# Edits to a minibinder against PilM

The target was PilM, a type IV pilus biogenesis protein from Betaproteobacteria, possibly represented here by a single domain. The binder was a 64-residue minibinder.

Target sequence: MFLALVMFFTGKEAPRQAQITAAIQADSSATSFLAYGKAVRGYLNDHPTASGSVDDAALAAYFLPGYIRDDRWTNLVEGTSLYVFATDATEKGTVVRLFELSQRSVLVGAKNQVTGRLISANGFDTGIDLPAAIPNNAAVMMGR

Starting binder sequence: MSYEEELRESLEEIAKNGASASGLAKLFRKMVKKVGIDAEKIEKITDEMRKFVRKNKVKAWPLQ

Modelled complex:
């Protein structure tokens, strides 16, 4: 009986532990994404005519102390538009967490693979066409 | 007419004629076309629409 109870409780805790781990990973990824985006915005505030992708050498002075560069994130500046985006498809949990941390910004979501448009993290089609450089299903945060 | 004034007038018309999530979605896309890809203005449009949704108890608005 005691071993069966331990196995029973352990079995119930395994799915919960996986959910907790996934939530921590989503929060870590979304926080890293936002920190990267903040550095890019800081650079653009000082360099308003910048265009193209702002590289890590240019961003070095704009990362917060202690930020570890996460190379999953990149940027593109096109005219007056900034796109901060993932270099590959992004876990939906990360996109949802990014939306929450952005105070539910309509400009945070993912690139829809069918339409190429920004779909906000809660499924709202914004009607905004995204550049071809952004991978399908990648997390996207627009701004400037 | 400024985008703020156009948004206000459009929301007043929607409230008068029966507010719905689909009507607000269409207004959002119209306003994005008017202001262009201007993140600050788009966020303000979203904030005003959220206020409208709460005041008028619009069901199923996804950006609540």

The site consisted mainly of target loops, notably Arg104 to Leu107 and the stretch around Phe124. The binder met them with its second and third helices and its C-terminal loop. Nothing was measured experimentally: all structures and binding effects were computational predictions.

## F28I

With F28I, predicted binding got much worse. In the starting design, the initial lead, Phe28 of helix 2 rested against target Val106, Phe124 and Thr126. The mutant could not be placed reliably, suggesting that a smaller, branched side chain could not replace the ring.

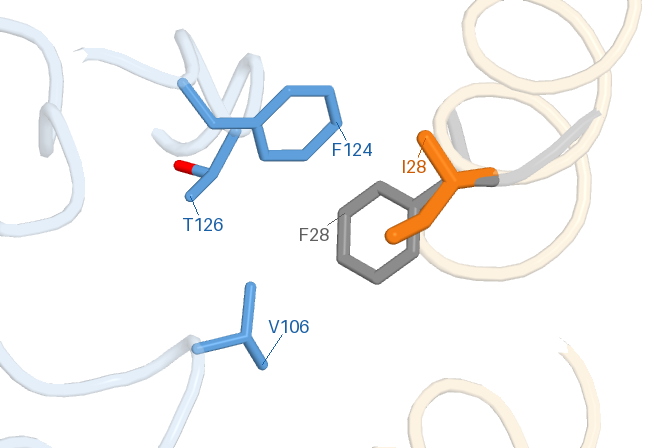
F28I overlaid on the earlier pose near target Val106, Phe124 and Thr126, with the old side chain gray, the new one orange and target residues blue. Dashes in these pictures mark polar contacts in a single prediction; the discussion ignores those that don't recur across predictions.

## F28Y/V32L/R50H

Mutant F28Y/V32L/R50H was predicted to be strongly affinity-lowering. It added a hydroxyl to the binder's Phe28 ring, enlarged Val32 beside target Ile128, and replaced Arg50, which had hydrogen-bonded to the target Arg104 backbone. No dependable pose emerged, and the edits' effects could not be separated.

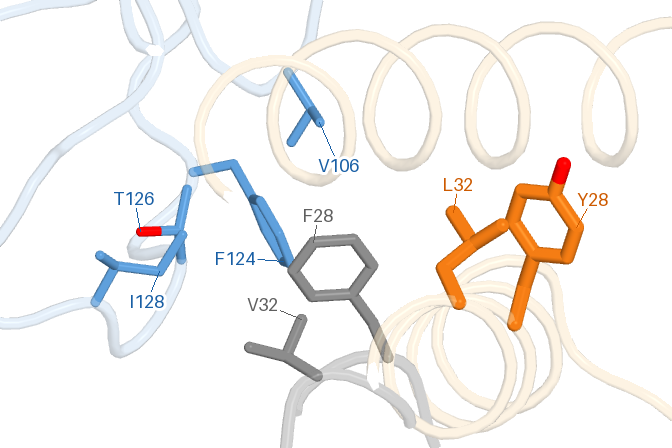
F28Y and V32L overlaid on the earlier pose near target Val106, Phe124, Thr126 and Ile128.

## E43H

E43H gave a better predicted binder and became the current lead. In helix 3, histidine kept the glutamate's hydrogen bond to target Ser105 and also lay against that residue, while binder Ile37 gained contact with target Ile128. This closer fit may have helped.

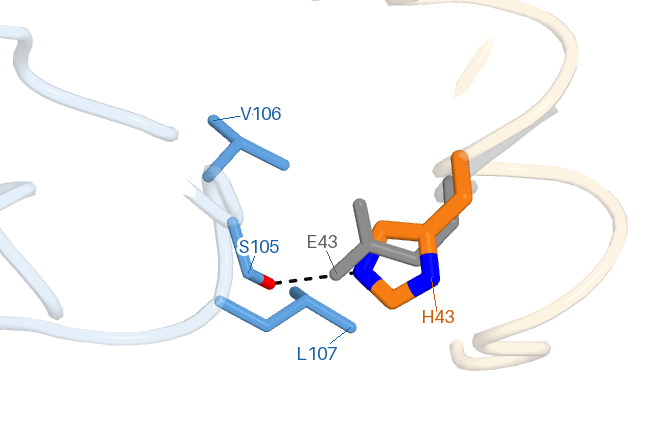
E43H with target Ser105, Val106 and Leu107.

## A25E/R50L

A25E/R50L weakened predicted binding. Binder Glu25 still touched target Phe124, as alanine had, but Leu50 could not supply arginine's hydrogen bond to the target Arg104 backbone. Either that loss or a charge beside an aromatic ring could have been responsible.

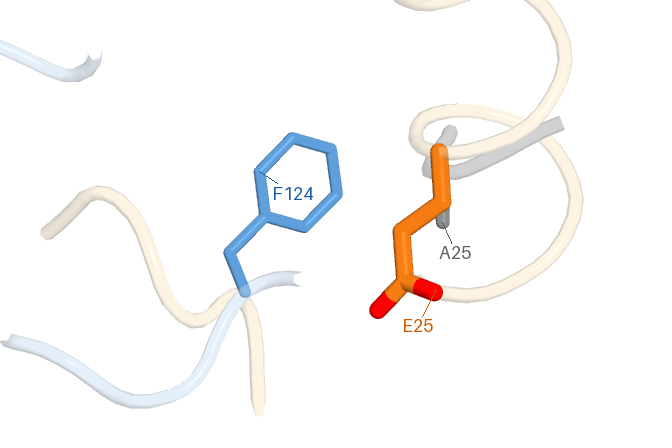
A25E with target Phe124.

## F28Q/R29Q

The computed outcome of F28Q/R29Q was a large loss, with no reliable pose. Binder Phe28 gave way to a polar amide, and Arg29, which had bonded to the target Asp125 backbone and leaned on Thr126, became shorter and neutral. Either edit might have undermined the grip of helix 2.

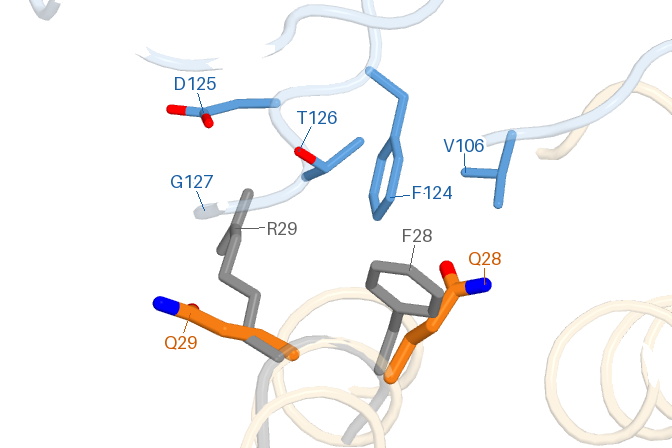
F28Q and R29Q overlaid on the earlier pose near target Val106 and Phe124 to Gly127.

## P62F

In short, P62F was predicted to bind better, and it became the current lead. Like proline, this C-terminal loop residue contacted target Phe124 and made a backbone hydrogen bond to Asn122. Binder Arg29, Trp61 and Ile37 gained contacts with target Phe124, Asn122 and Ser81, respectively, while binder Leu63 withdrew from the target. Pairing aromatic rings plausibly settled the loop better.

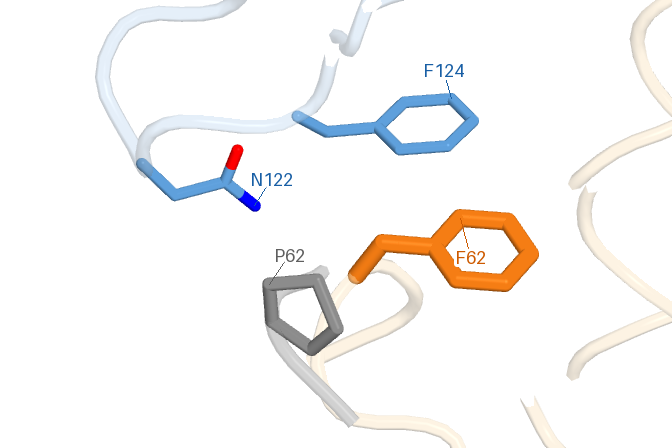
P62F with target Asn122 and Phe124.

## F62L

When it came to F62L, modelled binding got worse. Leucine still reached target Phe124, but the backbone bond to Asn122 disappeared, as did contacts from binder Arg29, Val32 and Ile37. Hydrophobicity alone apparently did not reproduce the ring's fit.

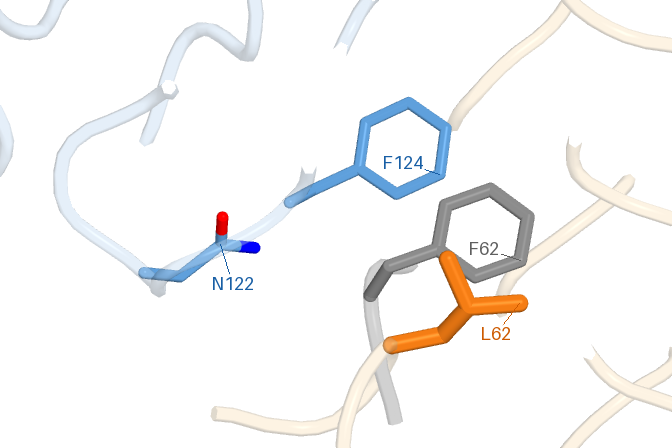
F62L with target Asn122 and Phe124.

## A25K

Mutant A25K was computed to be affinity-lowering. Lysine kept alanine's contact with target Phe124, but binder Arg29 lost its own, and a new backbone bond from binder Gln64 to target Asn122 did not compensate. A long, charged side chain may have crowded this spot.

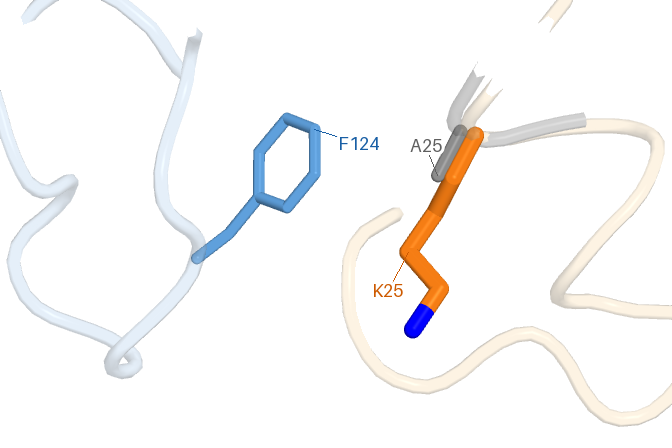
A25K with target Phe124.

## F28Y/F62R

F28Y/F62R gave a far worse predicted binder, whose placement was uncertain. Both binder phenylalanines had lain against target Phe124; one gained a hydroxyl and the other became charged. Added polarity probably suited this nonpolar patch poorly, although neither edit was tested alone.

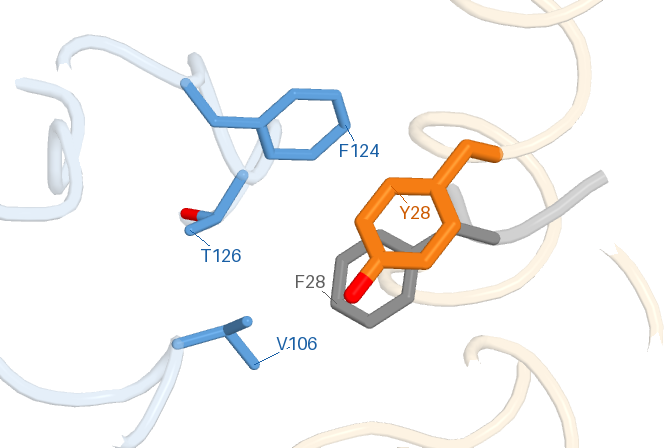
F28Y with target Val106, Phe124 and Thr126.

## V32L

V32L greatly weakened predicted binding. Valine in helix 2 had rested on target Ile128, whereas leucine met Thr126 in a shifted pose. Binder Ala25 left target Phe124, Phe28 left Thr126, and His43 lost its bond to Ser105. One extra carbon seemed enough to unseat the helix.

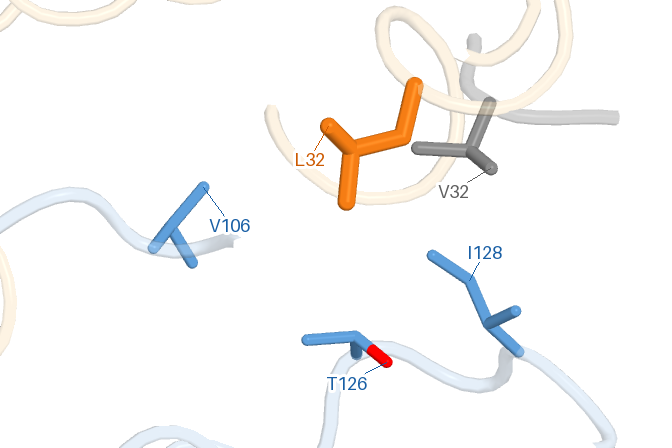
V32L with target Val106, Thr126 and Ile128.

## I37F/Q64E

The predicted outcome of I37F/Q64E was an improvement, and this mutant became the current lead. In the loop between helices 2 and 3, Ile37 had touched target Ser81, Ile128 and Met142. Phe37 lay across target Ile128 and Asp129 and made a backbone bond to Ser81, while binder Ala39 reached target Met142. Binder Glu64 kept glutamine's backbone bond to target Arg104, whose charge it may have complemented. Either edit could have supplied the gain.

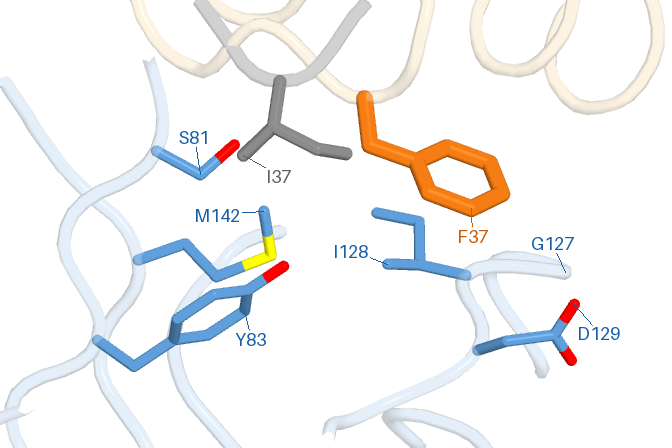
I37F with target Ser81, Tyr83, Gly127 to Asp129 and Met142.

## T46E

The short version for T46E was much worse predicted binding. Threonine in helix 3 had only grazed target Val106; glutamate pressed against it and bonded to its backbone, while binder Ala39 lost target Met142. Placing a carboxylate against a nonpolar residue perhaps cost more than the bond returned.

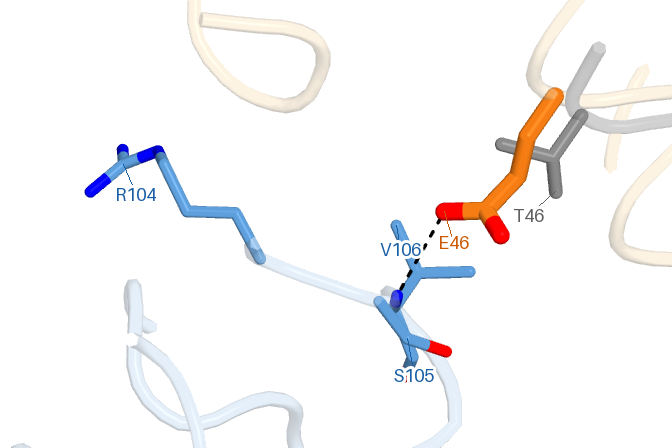
T46E with target Arg104, Ser105 and Val106.

## M49L

With M49L, computed binding got worse. Neither side chain at this helix 3 position made lasting contact with the target. Nevertheless, binder Phe37 lost its links to target Ser81 and Asp129, and Ala39 lost Met142, suggesting an indirect effect through the binder's internal packing.

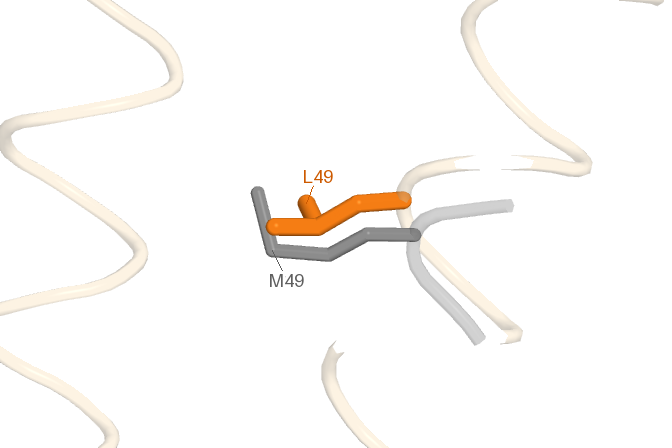
M49L, with no target residue close enough to be drawn.

## R29W

Mutant R29W was predicted to be strongly affinity-lowering. Arginine had touched target Phe124 and bonded to the Asp125 backbone. Tryptophan lacked that bond and spread over target Leu107, Phe124, Thr126 and Ile128. The pose moved, and binder Phe28, Val32 and Phe37 each lost an interaction, so the bulky ring appeared to disrupt the existing fit.

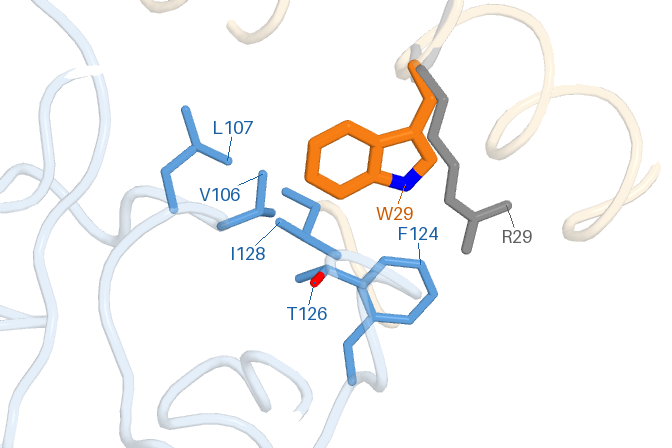
R29W with target Val106, Leu107, Phe124, Thr126 and Ile128, the old binder overlaid on the new pose.

## A25Q/R29K/F62Y

A25Q/R29K/F62Y gave a much worse modelled binder. In a shifted pose, binder Gln25 left target Phe124 and took over the Asp125 backbone bond from position 29, where lysine touched only target Gly127. Binder Tyr62 merely brushed target Phe124 and Asn122. Together, the edits seemed to loosen the cluster around the target's ring.

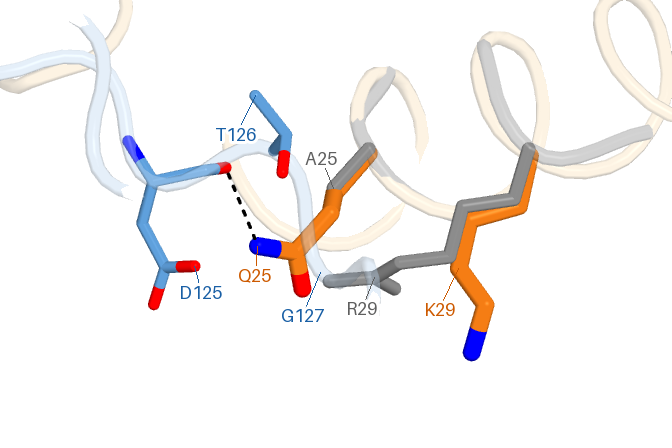
A25Q and R29K with target Asp125, Thr126 and Gly127, the old binder overlaid on the new pose.

## K33V/D38N/W61F

K33V/D38N/W61F weakened predicted binding. Binder Phe61 kept tryptophan's contacts with target Asn122, Gly123 and Phe124, while binder positions 33 and 38 lost marginal contacts with target Gly127 and Thr80. Binder Phe37 also lost its hold on target Ser81 and Asp129, a possible cause that could not be traced to one edit.

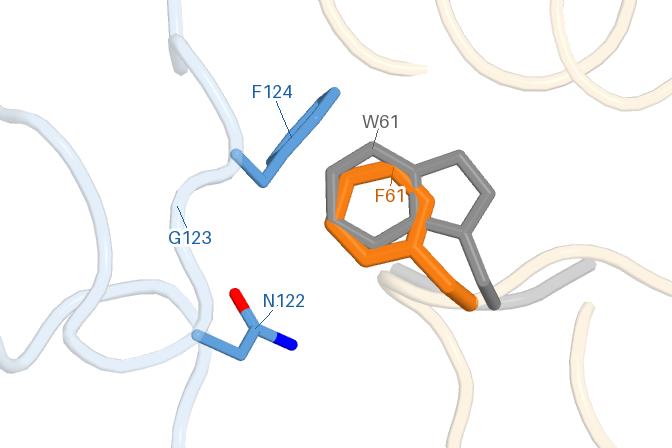
W61F with target Asn122, Gly123 and Phe124.

## F62W

The modelled outcome of F62W was a loss. Tryptophan kept the contact with target Phe124, added Val106 and made a backbone bond to Asn122. However, binder Phe37 and Ala39 parted from target Asp129 and Met142. The larger ring may have gained locally at the expense of the interface's other end.

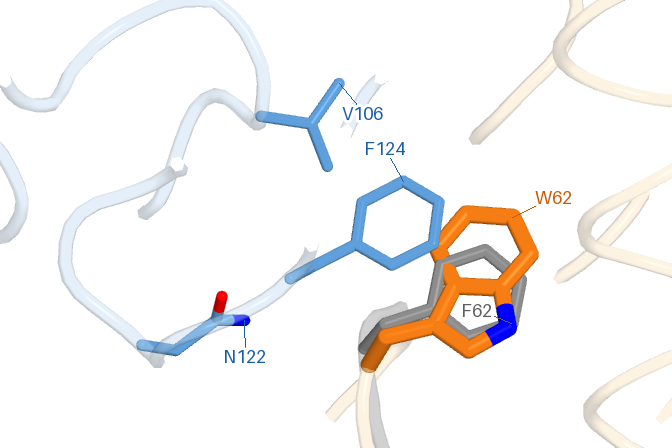
F62W with target Val106, Asn122 and Phe124.

## Y3W/G23K/H43E

In brief, Y3W/G23K/H43E was predicted to bind better and became the current lead. Binder positions 3 and 23, in helices 1 and 2, had no persistent target contact before or after. The restored Glu43 only skimmed target Leu107, against which histidine had rested. The contacts did not explain the gain, though replacing glycine may have stabilized helix 2.

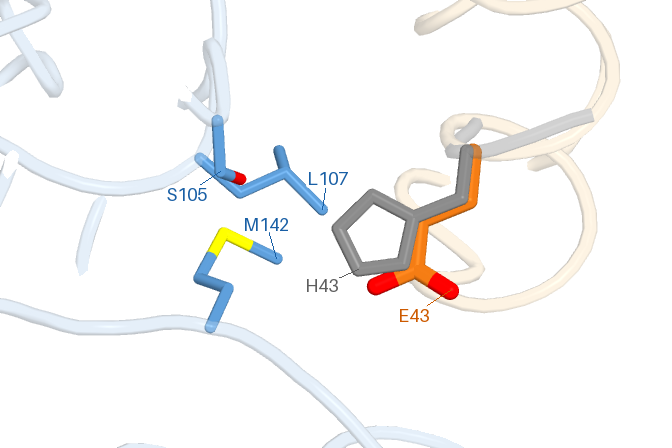
H43E with target Ser105, Leu107 and Met142.

## The final design and the target's preferences

The last mutant was the best overall, with a confidently modelled interface and far better predicted binding than the start. It carried Y3W/G23K/I37F/P62F/Q64E.

Final binder sequence: MSWEEELRESLEEIAKNGASASKLAKLFRKMVKKVGFDAEKIEKITDEMRKFVRKNKVKAWFLE

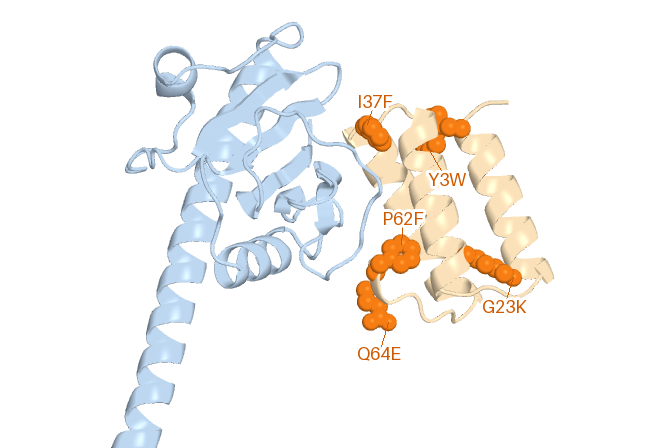
The final complex, with the target pale blue, the binder pale orange and side chains differing from the start as orange spheres.

The predictions favored a largely nonpolar cluster around target Phe124: a small Ala25, Phe28 reaching also to target Val106 and Thr126, and aromatic Trp61 and Phe62. At binder position 62, phenylalanine outperformed proline, leucine and tryptophan. Target Ile128 was covered by a compact Val32 and by Phe37, while binder Ala39 and Ile42 met target Met142 and Leu107.

The favored polar anchors included binder Arg29 and Arg50, bonded to the target backbone at Asp125 and Arg104. The binder's own backbone engaged target Ser81 from positions 37 and 39, Asn122 from 62 and Arg104 from 64. Binder position 43 appeared to accept either histidine or glutamate, depending on context.

The models argued against replacing binder Phe28, adding bulk at positions 29 or 32, placing long charged side chains at 25 or 46, and exchanging Met49 for leucine. Extra local contacts were repeatedly accompanied by worse predicted binding when the fit suffered elsewhere.